Tracing side-chain changes in a nanobody against a BD-FAE-like protein

The target, a BD-FAE-like domain-containing protein from Bacteroidota: MSDVAYGPDARQKMDVYLPEGRTSGTPVVVLLHGGGFVAGDKSDIAAPSRQLSEKGYVVLNMNYRLVDTAGILQTPIVHKPSAVRITEQLQDIKLAVGVAAGKAAEWKIRVDRWAIAGHSAGATLAMLYAYTDVNADGRVKVAANWAGATDFSFQDESQFDQVDPRLVEIYYRAVGYEPVNANKLAYMAVSPYWVVSSGKGKATINIRPENNELFNMPDVSATLYEAFTNVLNSKNIPNRYIEIAGADHGFSQPGNWDKVITETDIFFREEL

The starting nanobody (VHH): EVQLVESGGGLVQAGGSLRLSCVASGIPFFDGSMAWYRQPPGNERDWVATITGSKTQYADSVKGRFTVSRDNAKNTLYLQMNSLEPEDTATYYCWDSYWKIWGQGTLVTVSS

This is the structural model for those sequences.
Amino acid sequence: MSDVAYGPDARQKMDVYLPEGRTSGTPVVVLLHGGGFVAGDKSDIAAPSRQLSEKGYVVLNMNYRLVDTAGILQTPIVHKPSAVRITEQLQDIKLAVGVAAGKAAEWKIRVDRWAIAGHSAGATLAMLYAYTDVNADGRVKVAANWAGATDFSFQDESQFDQVDPRLVEIYYRAVGYEPVNANKLAYMAVSPYWVVSSGKGKATINIRPENNELFNMPDVSATLYEAFTNVLNSKNIPNRYIEIAGADHGFSQPGNWDKVITETDIFFREEL
Amino acid sequence: EVQLVESGGGLVQAGGSLRLSCVASGIPFFDGSMAWYRQPPGNERDWVATITGSKTQYADSVKGRFTVSRDNAKNTLYLQMNSLEPEDTATYYCWDSYWKIWGQGTLVTVSS
Repeated sequence: MSDVAYGPDARQKMDVYLPEGRTSGTPVVVLLHGGGFVAGDKSDIAAPSRQLSEKGYVVLNMNYRLVDTAGILQTPIVHKPSAVRITEQLQDIKLAVGVAAGKAAEWKIRVDRWAIAGHSAGATLAMLYAYTDVNADGRVKVAANWAGATDFSFQDESQFDQVDPRLVEIYYRAVGYEPVNANKLAYMAVSPYWVVSSGKGKATINIRPENNELFNMPDVSATLYEAFTNVLNSKNIPNRYIEIAGADHGFSQPGNWDKVITETDIFFREEL
Repeated sequence: EVQLVESGGGLVQAGGSLRLSCVASGIPFFDGSMAWYRQPPGNERDWVATITGSKTQYADSVKGRFTVSRDNAKNTLYLQMNSLEPEDTATYYCWDSYWKIWGQGTLVTVSS
């Protein structure tokens, strides 16, 4: 089913994949595209959606409202808040989950023990949803992180001097707080690493392409993935870390998405 | 508005060369991953080449013939295509994996 509305905004739509032969035991997966919180579309992950549906999942491949980029291209850059932040994007996931859950009898789908997955920025949103109180009824039990960032925190605000100022404005708008030392806690709150460190988390598979983007922000290095694995282990949270050799951030090379979906499926079946 | 615009496509005889360009407007290029894809007539979009930082990767069908490069100062991604074959006929797209944006495509036709 294409473009199922879950809210009044044009982006509050999802594609729903209902596999044949589904039962009340058929697992449900929410999928989130990437695009730095400001871009992207559910069509970007249509193929992964079909692959998961072929493995017997009900798939909710959703769009979400995007952080405002108006004025980011001007000189000087326009400094302004966005009505849509990561907070509002998490509420969009909650709305989509609520609509799908309300259709459970009609669609013949499972009402409990759902999974969530995302690519890039969508992975960050997936983990934040799964781990925090927006997942109020605990329906989402497991997350998949496909090439996403786990830590947006900073030691000192001067680190942003090394970052493109357009990207700095985007993070200000996405988080809703100036990236200055007084606001470090706001940036920790949107970091899956620090959410887990605070004692909140769900079973998580982390799949990192070997050739992930290793720029100043977001940091998606193997070092941060290992640190995230360590904090999950320290909290006794079931997890797996897989690196896909030769893959780029988009998993573009033939066979790479097949590996991502296979490993995700194995982990989800263990944890749902 | 953030856009990627390809150029340099056209008609070329087999054995010839073309250089494609992809220019970003409204965003700078980073040292992250950018890629070229191609869509042959009536077929799905296929991966061609990726550049991540200085590292390059190529589909087996184009290795040794195609070279991907970029100039971050000019916000431009390049694809140098040599020893073109009729099988290389396709619409070529650039892709920025960080911003999740596609170019609109440029048509390459290789005549026998």

The site consisted mostly of target loops, around Gly34 to Gly40, Asn211 to Asn216 and Gly246 to Pro254, plus a helix carrying Arg166, Leu167 and Ile170. The nanobody met it with all three CDRs and with framework residues Tyr37 and Trp47. Numbering is sequential along each chain, with no antibody scheme applied. All structures and binding effects here were computed predictions, and none was measured.

In trial 1, when p.Pro28Gly/p.Ser33Ile/p.Thr50Ala was introduced into the starting design, predicted binding weakened. In CDR1, Pro28 had rested on target Asp164 and Arg166, and the Ser33 backbone had hydrogen-bonded to target Glu213. Thr50 in CDR2 had bonded to target Asp248, which an alanine side chain cannot do. The variant could not be placed reliably, and no single change could be blamed.

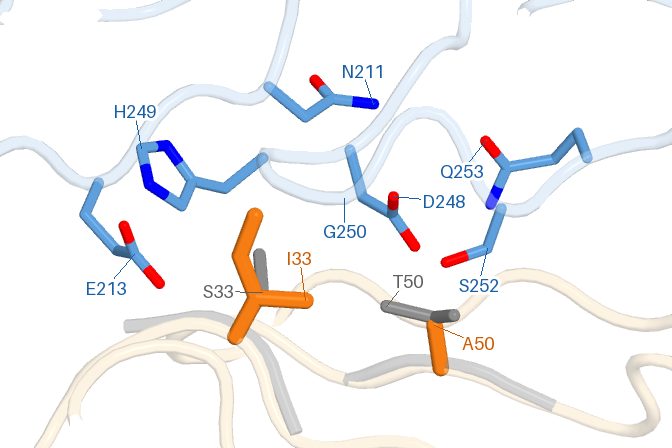
The p.Ser33Ile/p.Thr50Ala changes laid onto the earlier pose near target Glu213 and Asp248, with old side chains gray, new ones orange and target residues blue. Each close-up shows one of several predicted models, with close polar atoms joined by dashes; the description keeps to bonds found in a majority of the models.

Trial 2 tested p.Gly32Ser/p.Ser97Thr, which was predicted to make a poorer binder than the current lead, still the starting design. Gly32 had only grazed target Glu213, while Ser97 in CDR3 had hydrogen-bonded to it and packed against target His249. Threonine's extra methyl may have crowded that spot, though the pose was too uncertain to tell.

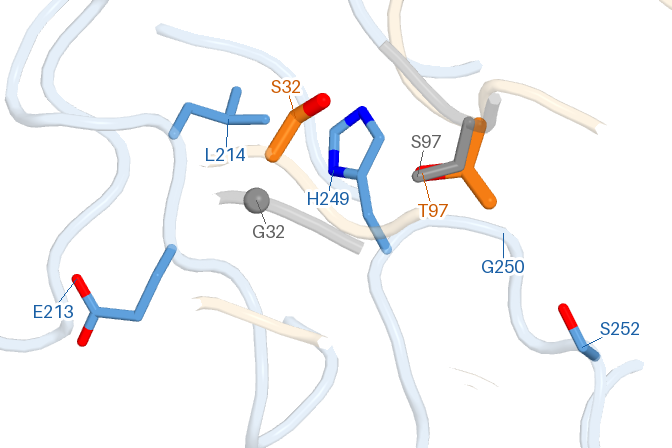
The p.Gly32Ser/p.Ser97Thr changes with target Glu213, Leu214 and His249.

Following p.Gly26Tyr/p.Thr50Ser in trial 3, the modelled complex showed impaired binding and had no dependable pose. Gly26 in CDR1 had brushed target Leu73, and tyrosine added a large ring there. Serine retained the hydroxyl of Thr50 but lacked its methyl, possibly loosening the packing on target Asp248. Either could have been responsible.

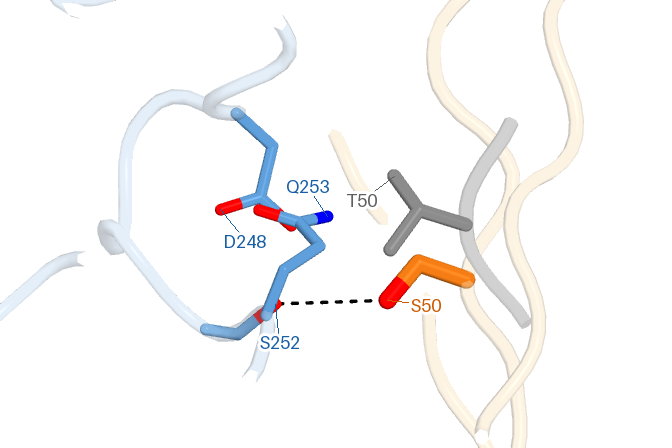
The p.Thr50Ser change with target Asp248, Ser252 and Gln253.

In trial 4, p.Ser97Lys seemed to hurt predicted binding. A positive charge might look attractive near target Glu213 and Asp248, but no trustworthy pose emerged. The likeliest reading was that lysine was too long for the space serine had occupied against target His249.

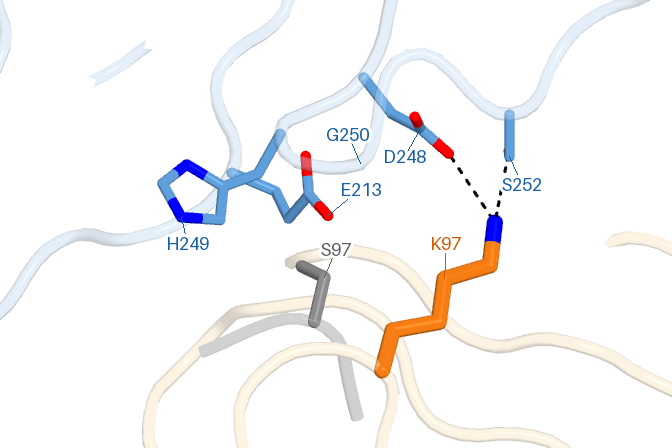
The p.Ser97Lys change with target Glu213, Asp248 and His249.

Trial 5, p.Ser33Arg, was flagged as a possible affinity loss, and the model could not settle on a pose. Ser33 had bonded to target Glu213 through its backbone, which arginine could also do in principle. I inferred that its bulk kept the loop from seating, despite the complementary charge.

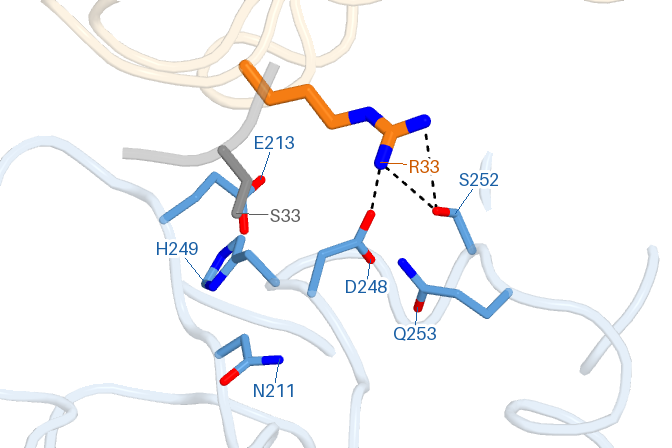
The p.Ser33Arg change with target Asn211, Glu213 and Asp248.

In trial 6, p.Ile27Arg/p.Trp99Tyr rendered the nanobody a weaker predicted binder. Ile27 in CDR1 had lightly touched target Leu73 and Arg166, so arginine risked charge repulsion. Trp99 in CDR3 had covered target Val38 and Ile170, and tyrosine offered a smaller, more polar ring. With no reliable pose, both explanations remained guesses.

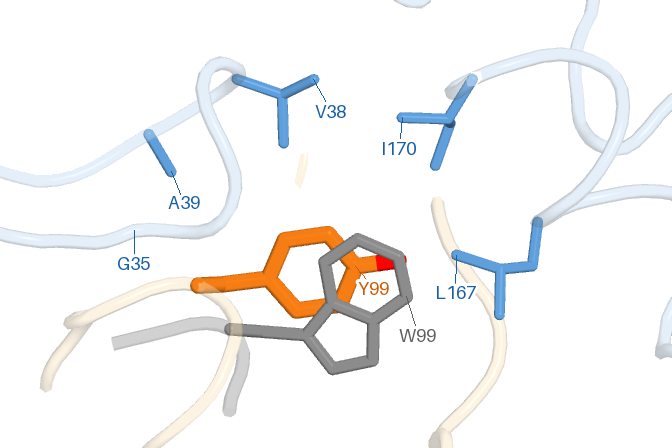
The p.Trp99Tyr change with target Val38, Leu167 and Ile170.

When p.Thr52Ser was introduced in trial 7, predicted binding stayed essentially unchanged. Thr52 in CDR2 had skimmed target Asn211, Asn212 and Asp248, whereas serine packed on target Glu213. Binder Trp99 also reached target Phe215, and binder Lys100 reached target Gly40. These extra contacts brought no clear benefit, so the starting design remained the current lead.

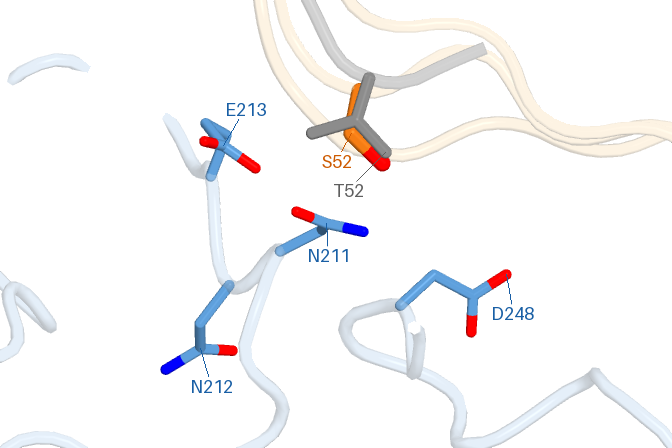
The p.Thr52Ser change with target Asn211, Asn212, Glu213 and Asp248.

In trial 8, p.Ser33Asn/p.Tyr98Glu was predicted to give a poorer binder than the current lead, and its placement was unresolved. Tyr98 in CDR3 had packed on target Leu167 and Pro218 and hydrogen-bonded to target Tyr171. Glutamate may have been unwelcome in those largely nonpolar surroundings, or asparagine may have crowded position 33 beside target Glu213.

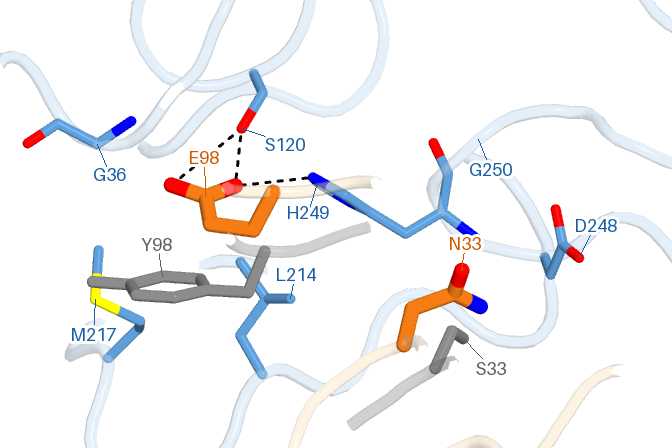
The p.Ser33Asn/p.Tyr98Glu changes with target Leu214, Met217, Asp248 and His249.

Following p.Lys55Arg/p.Tyr98Asn/p.Lys100Ser in trial 9, the complex showed improved predicted binding, and this variant became the current lead. Arg55 in CDR2 still packed on target Asn211, though without lysine's hydrogen bond. Asn98 gave up the tyrosine's partners and lay against target Leu214 and Phe215. Ser100 kept to target Gly34, where lysine had also covered Gly35. Binder Trp95 gained packing on target Gly250, and Trp99 on target Phe215. Smaller side chains may have let CDR3 seat better, but the credit belonged to the set.

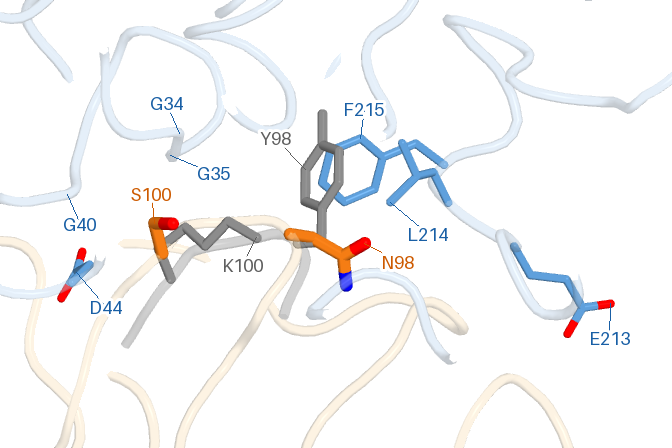
The p.Tyr98Asn/p.Lys100Ser changes with target Gly34, Gly35, Leu214 and Phe215.

In trial 10, p.Gly32Ser/p.Ile101Thr seemed to help predicted binding, and both changes were carried forward. Position 32 exchanged faint contacts with target Glu213 and Leu214 for one with Phe215. In CDR3, Thr101 grazed target Ala39, as isoleucine had grazed Ala39 and Gly40. Such light touches did not explain the gain. Ser32 was evidently acceptable here, which cast suspicion on Thr97 in trial 2, although the background had changed.

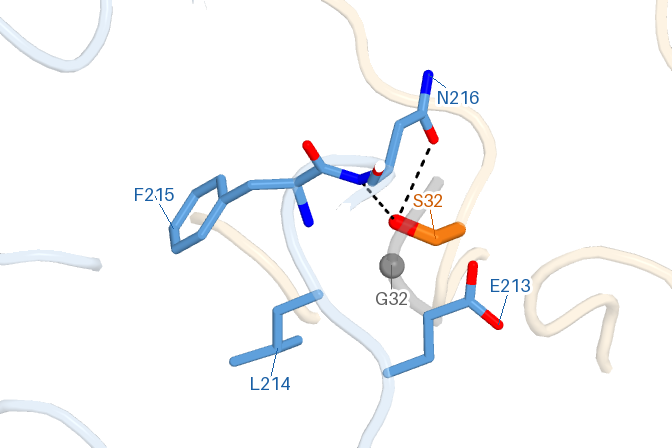
The p.Gly32Ser change with target Glu213, Leu214, Phe215 and Asn216.

Trial 11, p.Gly26Tyr/p.Ile27Leu/p.Ser100Gly, was flagged as a possible loss of affinity. Tyr26 and Leu27 each only brushed target Leu73, so the added ring bought no real packing. Gly100 lost serine's packing on target Gly34 and merely skimmed Gly35, Gly40 and Asp44. That lost support was one plausible cause, but the changes could not be separated.

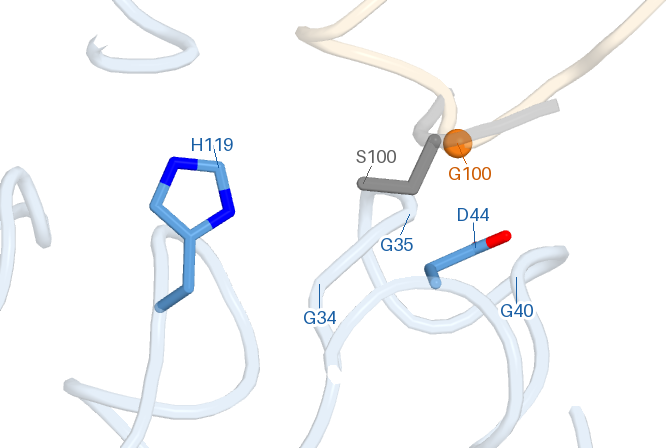
The p.Ser100Gly change with target Gly34, Gly35, Gly40 and Asp44.

In trial 12, p.Phe29Ile/p.Trp99Phe/p.Thr101Ile rendered the nanobody a much weaker predicted binder. Position 29 in CDR1 had no steady target contact before or after, though it could have shaped the loop. Phe99 kept target Val38 and Ile170 and added Leu167, but lost Gly36 and Phe215, suggesting that the smaller ring could not span the patch. The restored Ile101 packed on target Ala39, and binder Glu44 formed a salt bridge with target Arg50, yet neither made up the deficit.

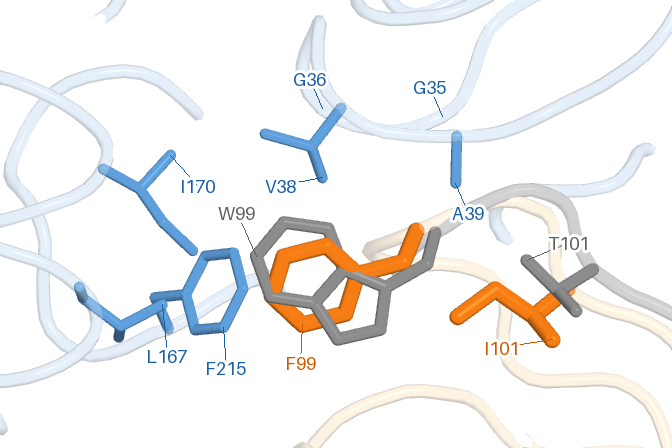
The p.Trp99Phe/p.Thr101Ile changes with target Gly36, Val38, Ala39, Ile170 and Phe215.

When p.Ile27Leu was introduced alone in trial 13, predicted binding improved greatly, making this the current lead. Isoleucine had just grazed target Leu73, whereas leucine packed on target Val38 and Thr69. Binder Asp31 gained a backbone hydrogen bond to target Asn216, Ser32 packed on that same residue, and Thr52 packed on target Asn211. Moving the branch one carbon outward apparently let CDR1 settle more closely. The same leucine had not made its new contacts in trial 11, so the accompanying changes had probably masked its value.

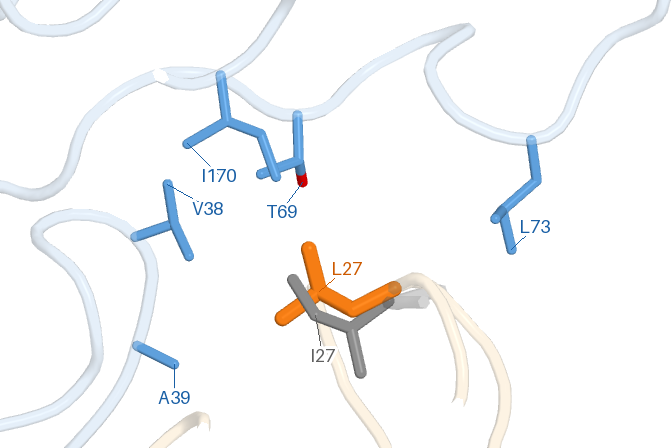
The p.Ile27Leu change with target Val38, Thr69 and Leu73.

In trial 14, p.Leu27Phe/p.Ser33Thr/p.Ser97Asp was predicted to leave a far poorer binder than the current lead. Phe27 packed on target Ile72 and Ile170 in place of Val38 and Thr69. Binder Pro28 lost target Ile72 and Leu73, and Phe30 lost target Asn216, suggesting a displaced CDR1. Thr33, like serine, made only glancing contacts. Asp97 stayed on target His249 and hydrogen-bonded to the Gly250 backbone, but brought its negative charge close to target Asp248. Displacement and repulsion could both have contributed.

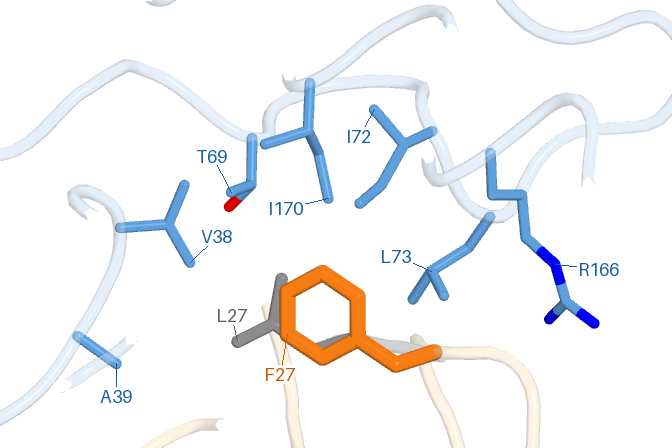
The p.Leu27Phe change with target Val38, Thr69, Ile72 and Ile170.

Following p.Ser97Ala in trial 15, the modelled complex showed improved binding, and the change was kept. Ser97 no longer had its original hydrogen bond to target Glu213 and simply packed on target His249, as alanine also did. Binder Trp95 shifted from target Asp44 to Gly250. Removing a hydroxyl with no target partner probably eased burial, and a snug space would also fit the losses seen in variants carrying threonine, lysine or aspartate here.

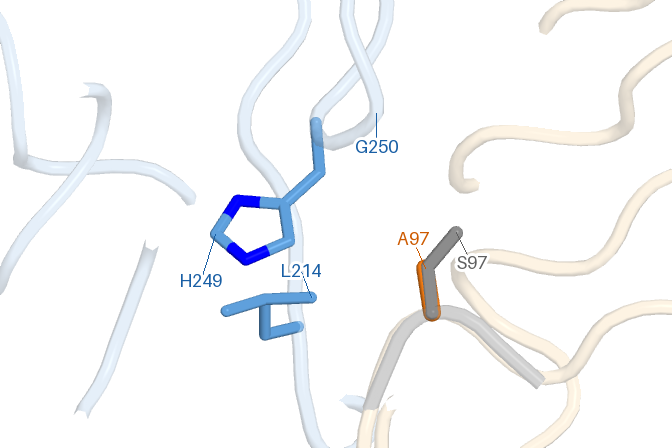
The p.Ser97Ala change with target Leu214, His249 and Gly250.

In trial 16, p.Ser33Thr/p.Thr52Ile seemed to hurt predicted binding. Thr33 hydrogen-bonded to the backbone of target Glu213, which serine had only grazed, and Ile52 kept threonine's packing on target Asn211 and Glu213. Binder Arg55 left Asn211 for a salt bridge with Glu213, and Gln57 bonded to target Gln253. However, binder Asp31 lost its hydrogen bond to target Asn216, and Ser32 moved its packing from Asn216 to Leu214. The new polar links apparently did not repay that loosened grip.

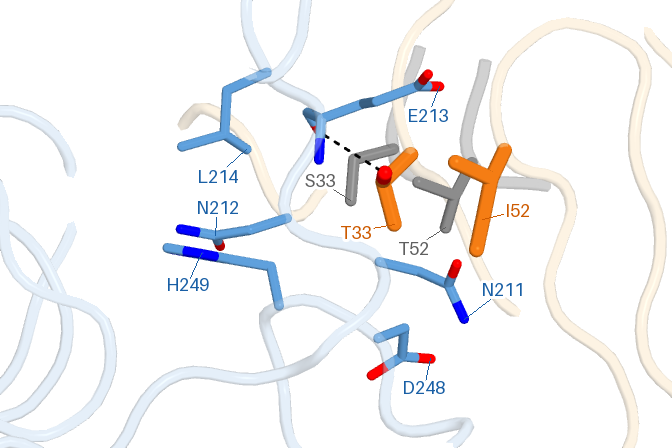
The p.Ser33Thr/p.Thr52Ile changes with target Asn211, Glu213 and Leu214.

Trial 17, p.Phe30Trp, was flagged as a possible large affinity loss. Tryptophan kept the CDR1 phenylalanine's packing on target Asp164, Phe215 and Asn216, added Leu167 and hydrogen-bonded to Asp164. Yet binder Ser32 again slid from target Asn216 to Leu214, and Thr52 lost target Asn211. The larger ring seemed to gain locally by pushing its neighbours out of place, although this only partly explained so large a drop.

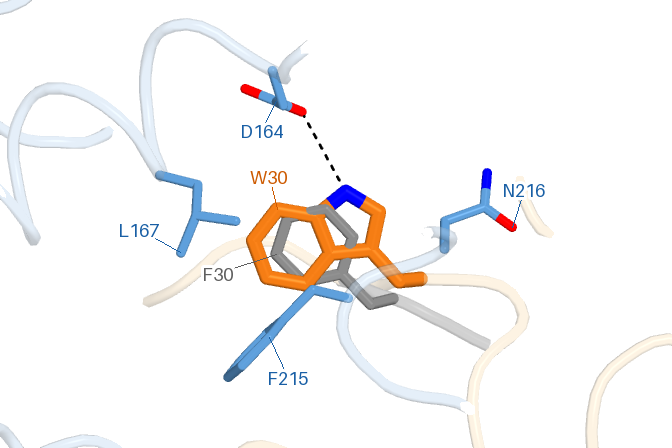
The p.Phe30Trp change with target Asp164, Leu167, Phe215 and Asn216.

The best design overall came from trial 15 and carried p.Ile27Leu/p.Gly32Ser/p.Lys55Arg/p.Ser97Ala/p.Tyr98Asn/p.Lys100Ser/p.Ile101Thr. It was predicted to bind far better than the start, with a confidently modelled interface.

Its sequence: EVQLVESGGGLVQAGGSLRLSCVASGLPFFDSSMAWYRQPPGNERDWVATITGSRTQYADSVKGRFTVSRDNAKNTLYLQMNSLEPEDTATYYCWDANWSTWGQGTLVTVSS

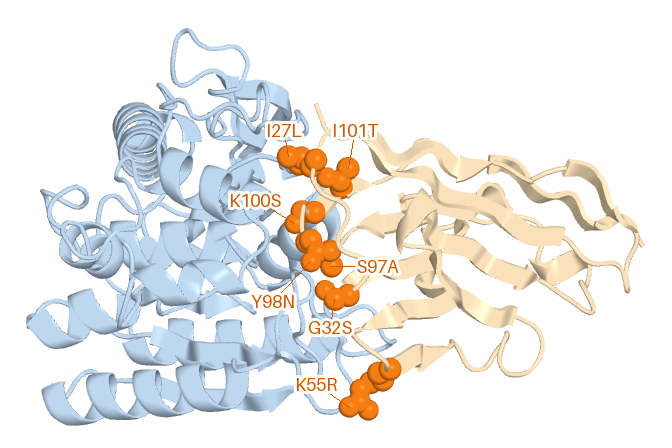
The final complex, with the target pale blue, the binder pale orange and side chains that differ from the start as orange spheres.

The predictions favored a closely fitted CDR1, with leucine at 27 on target Val38 and Thr69, Pro28 on target Ile72, Leu73 and Arg166, and phenylalanine at 30 on target Asp164, Phe215 and Asn216. Polar Asp31 and Ser32 hydrogen-bonded to target Asn216, and variants that loosened this contact fared worse.

In CDR3 they favored a tiny nonpolar residue at 97 against target His249 and a broad tryptophan at 99 across target Gly36, Val38, Ile170 and Phe215. Small, neutral polar residues suited 98 and 100, bonding to the target backbone at Phe215 and Gly35, though neither was tested alone. In CDR2, Thr50, Arg55 and Gln57 bonded to target Asp248, Asn211 and Gly246 respectively, while 52 had accepted serine as well as threonine. Tyr37, Trp47, Trp95 and Trp102 were never varied, but supported the interface at target Ser252, Gln253, Pro254, Gly250 and Asp44.

The predictions argued most directly against tryptophan at 30, arginine at 33 and lysine at 97. Combined changes also cast doubt on other enlargements at 33, negative charge near target Asp248, tyrosine at 26, phenylalanine or arginine at 27, and replacing Thr50 or Trp99. Overall, they favored side chains that let the loops seat together over ones that added a contact at their neighbours' expense.